Interviewer: The binder covers a surface of loops, strands and short stretches of helix on a methyltransferase type 11 domain-containing protein.

The target sequence is: MSHDLETYWNRYGEGVKDEEPAEPLTFGWTQYDAHGPGEELLEQPDRTLELGFGRGRNVAYLARKGVRATGVDISGVQCERARERYGHVPGARFEQGEVCQYLTAAADDDEERFDAIYSVWGALWFTDPERLLPLVRQCLAPRGVLAFSNAPAVPGSYGVQGMYGAGFKGRRLWIYRWAYTPEDWTEILQRHGFVDVDARVLEAPDPENVGTLIVQARAPH

The starting 66-residue minibinder is: MLSDEEIDKLVKEVIEELKKEGKLKDDDVIEEDGFLYIKKPSKSIVEAEMRLLKRGANVSLYPPIR

Computed backbone of the complex, before any changes:
């Protein structure tokens, strides 16, 4: 419910070092190096949209491979840095915006359909899926792919979860995350008209570490 | 509903409990620039969040990975 999401991610961007490599880039879904699937979950798209692109590396990765790759991120700080870092890469586009507003505008134009829409620890985690998924559905080409990853749900904590921000002068920042089991994600996606749903928690390489929720689904024909 | 001050106190209590139990080290916790999270994606995050949940605070301590 809070409009603090932009403020949160701007302050996050201001606090982290801008140390992304120019080249080469990798594409991954998990918090672990060289672990799990790569861009093949997107099934060789011609045109992609990343929801919450952060530092921009995934958009740039796909663009270097010839994809018309767009990212949208609520943080103006992150968007400016991604444009500085990767704006010279042909086919890479970085837009600042709130994902539901962006998708609403894009849905009005049939030529704005995407072959794949994806989120890597991004807006699918930080936006209510009941609001976001209908808009994603409208913006995907027939049989287009939705894929996303984030932290798996903590047992007993399903649905909306608060993300704690402390230490800011005079005001706490409070944003929300949405967490569900693979089974619940499957039901949610099917209710919103997605087909061929594959939701799982991929185990971490080290059994002492937390796995990764990975979800893939398709818009219908 | 717990206030922000009550939640902050609970988070600090749970973190200290895990440190005393040897499940969390000082270097595992990041508190900077308005963020508080457990740096490594270890199962200590799950334990911390479950303890917070039992105390009425549904709070993520996972790193902001973006």
């Amino acid at each position: 419910m809070s409009h603090d999401l932009e403020t949160y991610w701007n302050r996050y961007g201001e606090g982290v070092k801008d140390e992304e490599p120019a080249e080469p880039l990798t594409f991954g879904w998990t918090q672990y190096d060289a672990h799990g699937p790569g861009e093949e979950l997107l099934e060789q798209p011609d045109r992609t949209l990343e929801l919450g692109f952060g530092r921009g590396r995934n958009v740039a990765y796909l663009a270097r491979k010839g994809v018309r790759a767009t990212g949208v991120d609520i943080s103006g700080v992150q968007c400016e840095r991604a444009r500085e870092r990767y704006g010279h890469v042909p086919g890479a586009r970085f837009e600042q915006g709130e994902v539901c507003q962006y998708l609403t505008a894009a849905a009005d134009d049939d030529e704005e359909r995407f072959d794949a829409i994806y989120s890597v620890w991004g807006a699918l985690w930080f936006t209510d899926p009941e609001r976001l998924l209908p808009l994603v559905r409208q913006c995907l080409a027939p049989r287009g792919v939705l894929a996303f990853s984030n932290a798996p749900a903590v047992p007993g904590s399903y649905g909306v979860q608060g993300m704690y921000g402390a230490g800011f002068k005079g005001r706490r920042l409070w944003i929300y995350r949405w967490a569900y089991t693979p089974e619940d994600w499957t039901e949610i996606l099917q209710r919103h008209g997605f087909v061929d749903v594959d939701a799982r928690v991929l185990e971490a390489p080290d059994p002492e570490n937390v796995g990764t929720l990975i979800v893939q689904a398709r818009a219908p024909h | 509903m717990l206030s922000d001050e009550e939640i902050d106190k609970l988070v600090k209590e749970v973190i200290e409990e895990l440190k005393k139990e040897g499940k969390l080290k000082d270097d595992d916790v990041i508190e900077e620039d308005g963020f508080l999270y457990i740096k490594k994606p270890s199962k200590s995050i799950v334990e911390a969040e479950m303890r917070l949940l039992k105390r009425g605070a549904n709070v993520s301590l996972y790193p902001p990975i973006r």

How should we read each step?

Designer: All structures and binding changes here come from computation, not measurement. Each step alters the baseline, the best design so far. Substitutions are in the binder, and contact partners are the target's unless I say otherwise.

Interviewer: In the second helix, V46 grazes V154, P155 and V210, while E49 touches V154 and hydrogen-bonds to Q161. Is V46Y with E49L favourable?

Designer: Unfavourable, by prediction. Y46 rests on V154 and V210, and L49 on V154 and S157. The lost Q161 bond may matter, but neither substitution is isolated.

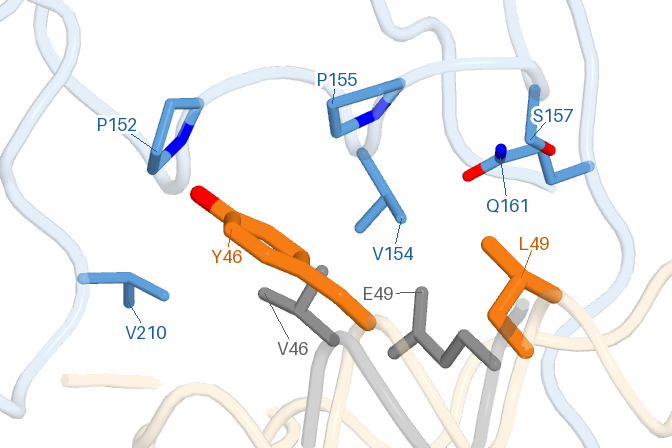
V46Y and E49L near V154, S157, Q161 and V210, with old side chains gray, new ones orange and target residues blue. These views use one predicted model apiece and draw its polar contacts as dashes; the text goes by what most predictions agree on, which may be fewer bonds.

Interviewer: L53, further along that helix, lies against G156 and S157. Does L53S weaken the interaction?

Designer: No, the predicted interaction tightens, and L53S enters the baseline. Serine hydrogen-bonds to the G156 backbone, which probably suits a small polar neighbour better than a greasy one.

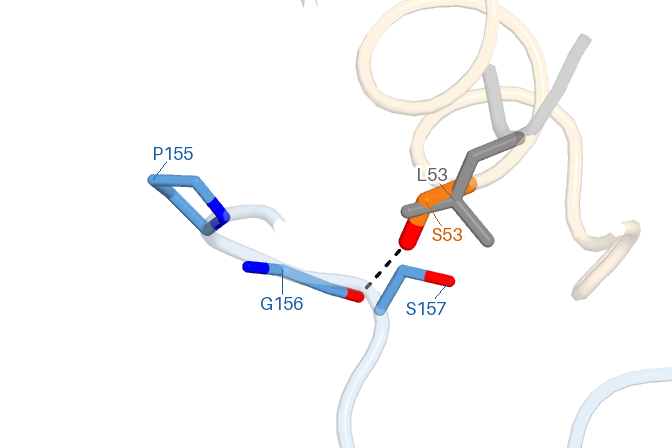
L53S beside the target's P155, G156 and S157.

Interviewer: R51 has no steady partner. Loop residue Y62 hydrogen-bonds to Q31 and touches W121, W125, A151 and V210. What follows from R51K with Y62F?

Designer: Enhanced predicted binding, so both carry forward. F62 gives up Q31 and W121 but adds P152, V154 and a backbone bond to R177. This hydrophobic pocket may prefer a ring without a hydroxyl, though K51, still without a partner, could contribute.

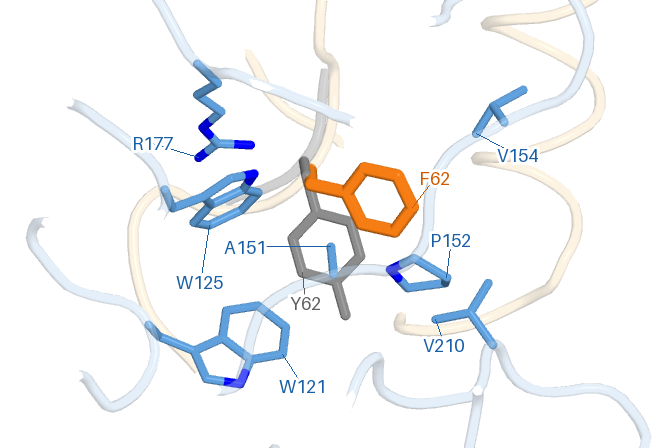
Y62F among the target's W121, W125, A151, P152, V154, R177 and V210.

Interviewer: E49 now touches V154 and bonds to Q161 and, through backbone, S157. Is E49N favourable?

Designer: Strongly unfavourable in the model. N49 keeps only V154. Being one carbon shorter, it probably cannot reach a polar partner.

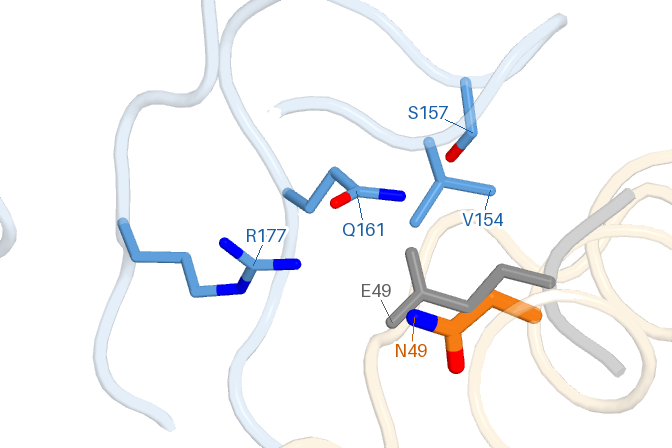
E49N near the target's V154, S157 and Q161.

Interviewer: Loop residue D33 makes a backbone hydrogen bond with R11. Does D33A weaken binding?

Designer: No, predicted binding is essentially unaffected, and the baseline stays. A33 only brushes R11, suggesting that this contact counts for little.

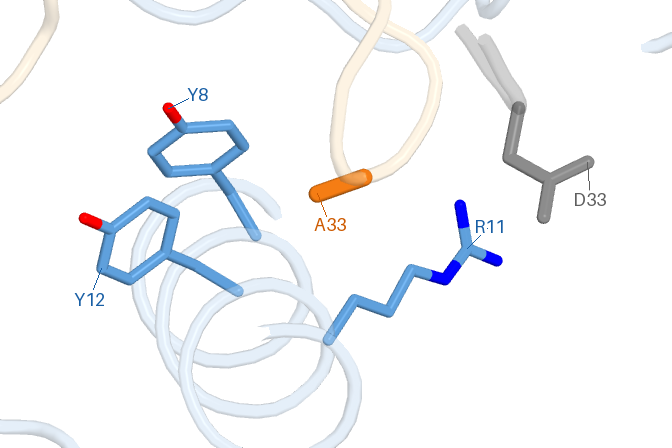
D33A near the target's Y8, R11 and Y12, with the old binder laid onto the new pose.

Interviewer: S60, in the third strand, pairs with the G162 backbone, touches Q161 and hydrogen-bonds to R177. What does S60V do?

Designer: It sharply reduces predicted binding. Valine keeps the backbone pairing and meets M163 and R177, but loses the bond to R177, which likely needs the hydroxyl.

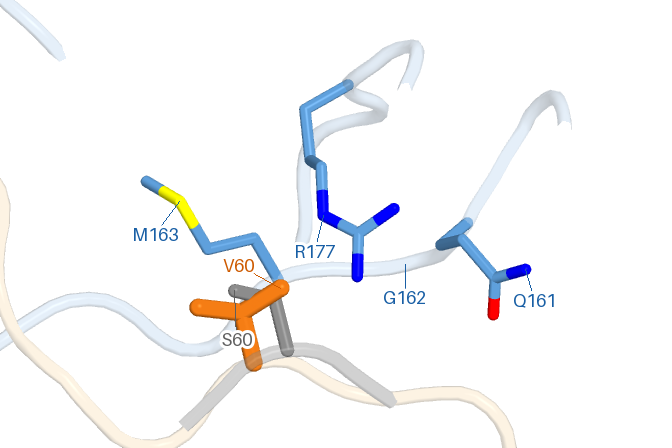
S60V beside the target's Q161, G162, M163 and R177.

Interviewer: D8, in the first helix, bonds to Y164 and forms a salt bridge with R172. Is D8E favourable alongside E49F, at the position bonding to S157 and Q161?

Designer: The pair is predicted to be very unfavourable. E8 preserves both interactions, whereas F49 keeps only its V154 contact. I suspect the lost polar bonds, without being able to clear D8E.

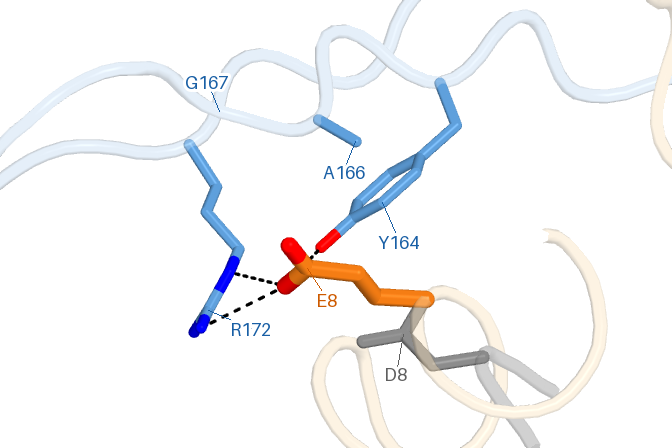
D8E near the target's Y164 and R172.

Interviewer: V11, in the first helix, rests on Y164. N58, in the third strand, touches S157 and bonds to Y158, V160, Q161 and G162. Does V11F with N58Q weaken binding?

Designer: Yes, greatly, in the prediction. F11 finds no steady partner, and Q58 loses the Q161 bond while keeping the others. Either larger side chain may fit poorly.

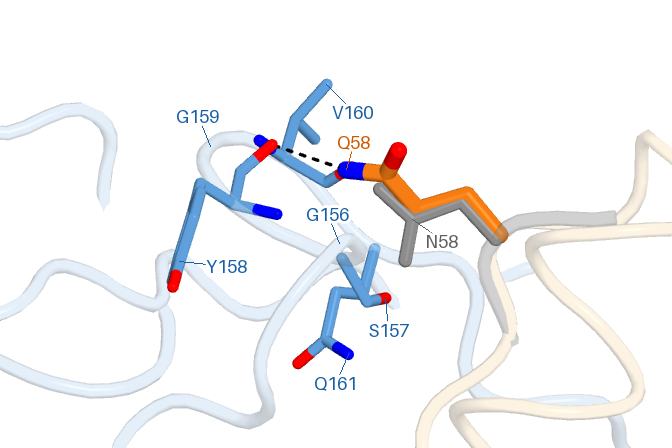
N58Q beside the target's S157, Y158, V160 and Q161.

Interviewer: L36, in the second strand, also leans on Y164. What is the consequence of L36Y?

Designer: Reduced predicted binding. Y36 holds no lasting contact, perhaps because its ring cannot fit where leucine sits.

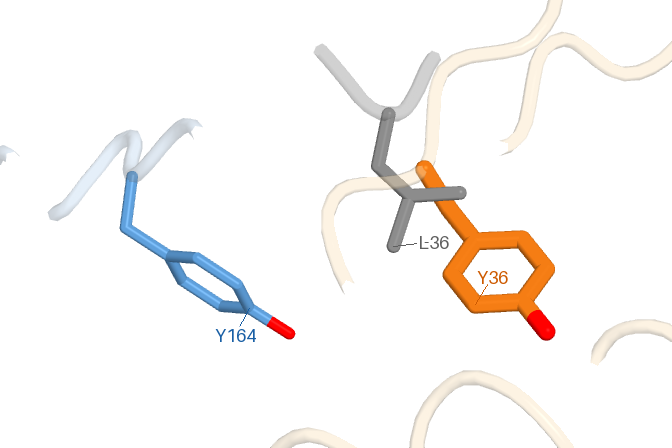
L36Y near the target's Y164.

Interviewer: D8 engages Y164 and R172, and V59, in the third strand, touches Y164. Is D8S with V59K favourable?

Designer: Markedly unfavourable, as modelled. S8 loses both partners. K59 still meets Y164, but the binder's V11 and L36 no longer do. The missing salt bridge and disturbed packing are both plausible causes.

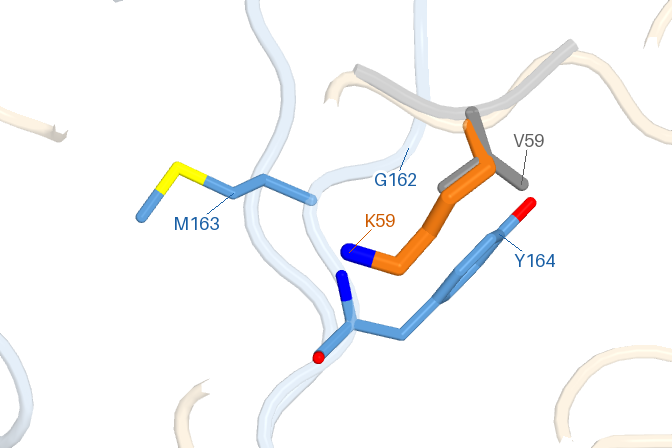
V59K beside the target's G162, M163 and Y164.

Interviewer: D4, in the first helix, forms a salt bridge with R172 and bonds to W174. E49 still contacts V154, S157 and Q161. Does D4N with E49Q weaken the interaction?

Designer: No, it is predicted to tighten, and both join the baseline. N4 hydrogen-bonds to R172, while Q49 touches V154 and bonds to S157. Glutamine retains glutamate's reach, so length and polarity may matter more than charge there. The credit cannot be divided.

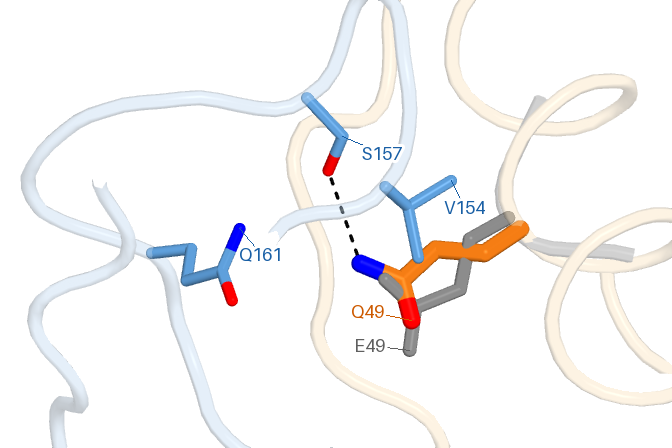
E49Q near the target's V154, S157 and Q161.

Interviewer: What about V11K with N58G, replacing a Y164 contact and the asparagine that bonds to S157, Y158 and V160 through G162?

Designer: Predicted binding falls steeply, and no reliable pose emerges, so new contacts cannot be read. Glycine removes the bonding side chain and lysine brings charge to a hydrophobic contact, so either could be responsible.

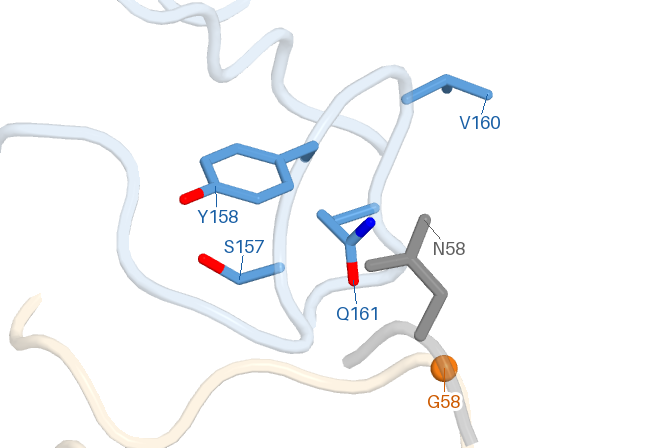
N58G with the target's S157, Y158, V160 and Q161.

Interviewer: S60 now pairs with the backbones of G162 and Y164 and still bonds to R177. Is S60P favourable?

Designer: Highly unfavourable by prediction, with the binder's placement uncertain. Proline lacks both the hydroxyl and the backbone NH, so it probably disrupts the strand pairing as well as the R177 bond.

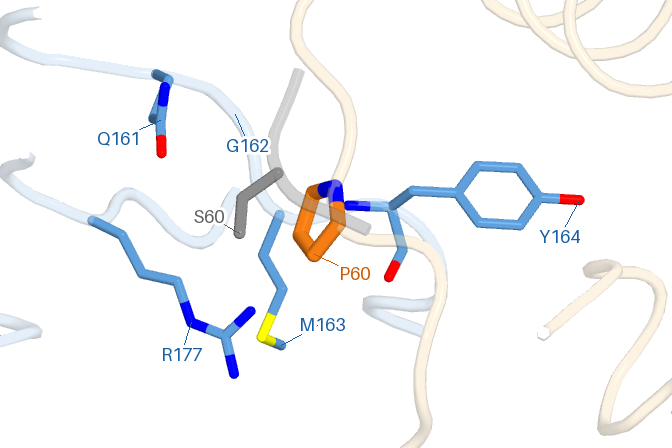
S60P near the target's G162, Y164 and R177, with the variant laid onto the earlier design's pose.

Interviewer: N58 has its hydrogen-bond network, and F62 sits against W125, A151, V154 and V210. Does N58S with F62L weaken binding?

Designer: Yes, the computed interaction weakens. S58 merely skims V160 through G162, and L62 keeps just A151 and the backbone bond to R177. Both seem too small for their sites.

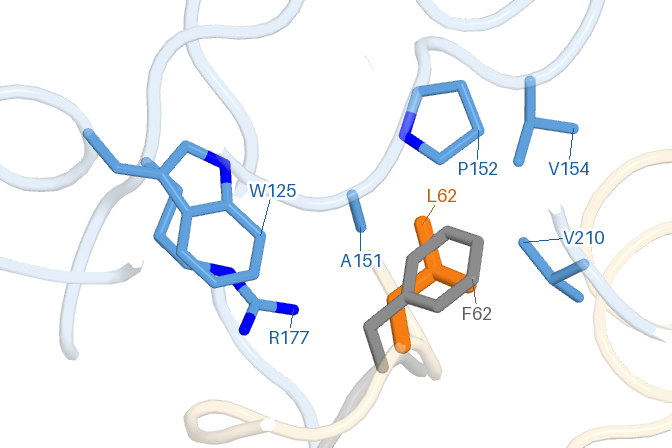
F62L among the target's W125, A151, V154, R177 and V210.

Interviewer: F35, in the second strand, covers Y164, G165, G167 and R172, while Q49 contacts V154 and S157. What comes of F35E with Q49G?

Designer: Much reduced predicted binding. E35 keeps Y164 and gains a salt bridge with R172 but leaves the glycines, and G49 loses the S157 bond. The new charge pair apparently cannot offset those losses.

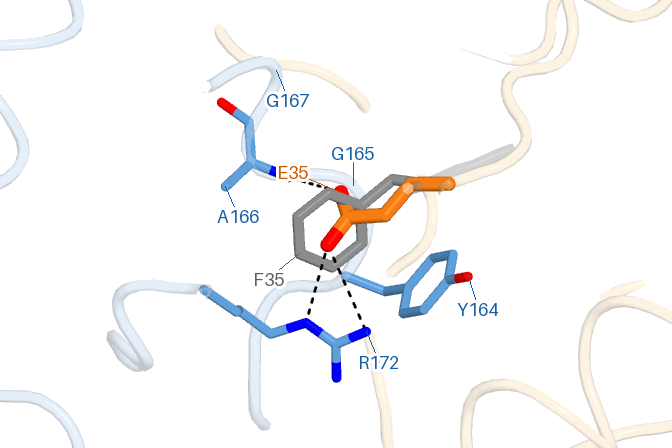
F35E near the target's Y164, G165, G167 and R172.

Interviewer: I7, in the first helix, only grazes Y164. Is I7F favourable together with F62L, in the pocket by W125?

Designer: Very unfavourable, the model says. F7 gains packing against Y164 and W174, but L62 again loses W125, V154 and V210. That repeated loss points to the ring at 62, although F62L never appears alone.

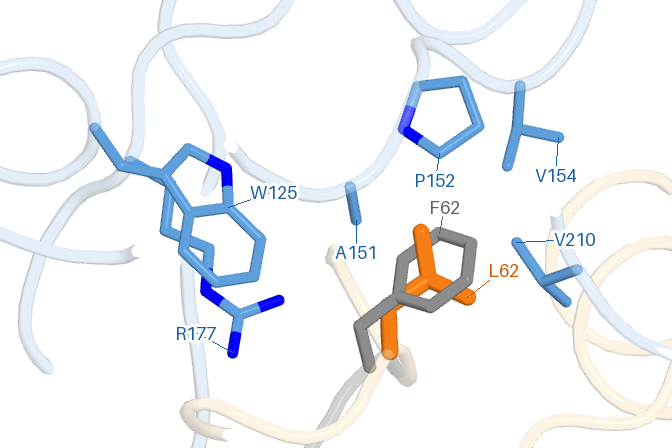
F62L in the pocket formed by the target's W125, A151, V154 and V210.

Interviewer: Which design is best overall?

Designer: The one carrying D4N, E49Q, R51K, L53S and Y62F. Its predicted binding is far better than the start's, with a confidently modelled interface.

Its sequence is: MLSNEEIDKLVKEVIEELKKEGKLKDDDVIEEDGFLYIKKPSKSIVEAQMKLSKRGANVSLFPPIR

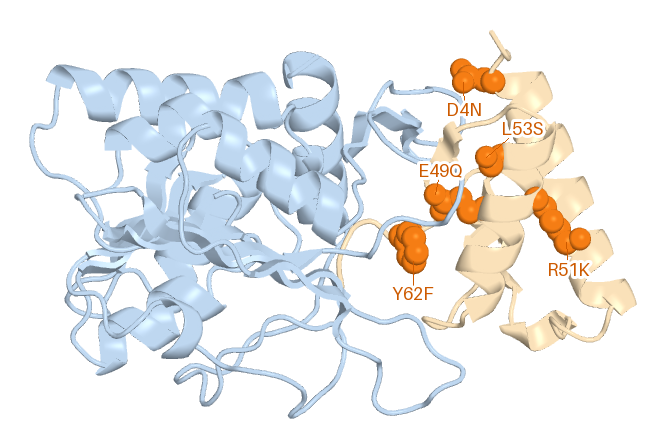
The final complex, with the target pale blue, the binder pale orange and side chains that differ from the start as orange spheres.

Interviewer: What does this target want from a binder?

Designer: The predictions favour a strand paired with the target's G162 and Y164, carrying asparagine at binder position 58 for its hydrogen bonds and serine at 60 for R177. They favour phenylalanine at 62 in the hydrophobic pocket, a long polar side chain at 49, and a small hydrogen-bonding one at 53.

Around the target's Y164, they support keeping the binder's V11, F35 and L36, with an acid at 8 facing R172, though only L36 is tested alone. The binder's P41 and K43 also make backbone bonds, and its tail rests on the target's W9 and Y12, but those positions go unvaried.

The predictions argue against valine or proline at 60, short or greasy residues at 49, tyrosine at 36 and, less certainly, resizing 58 or shrinking 62.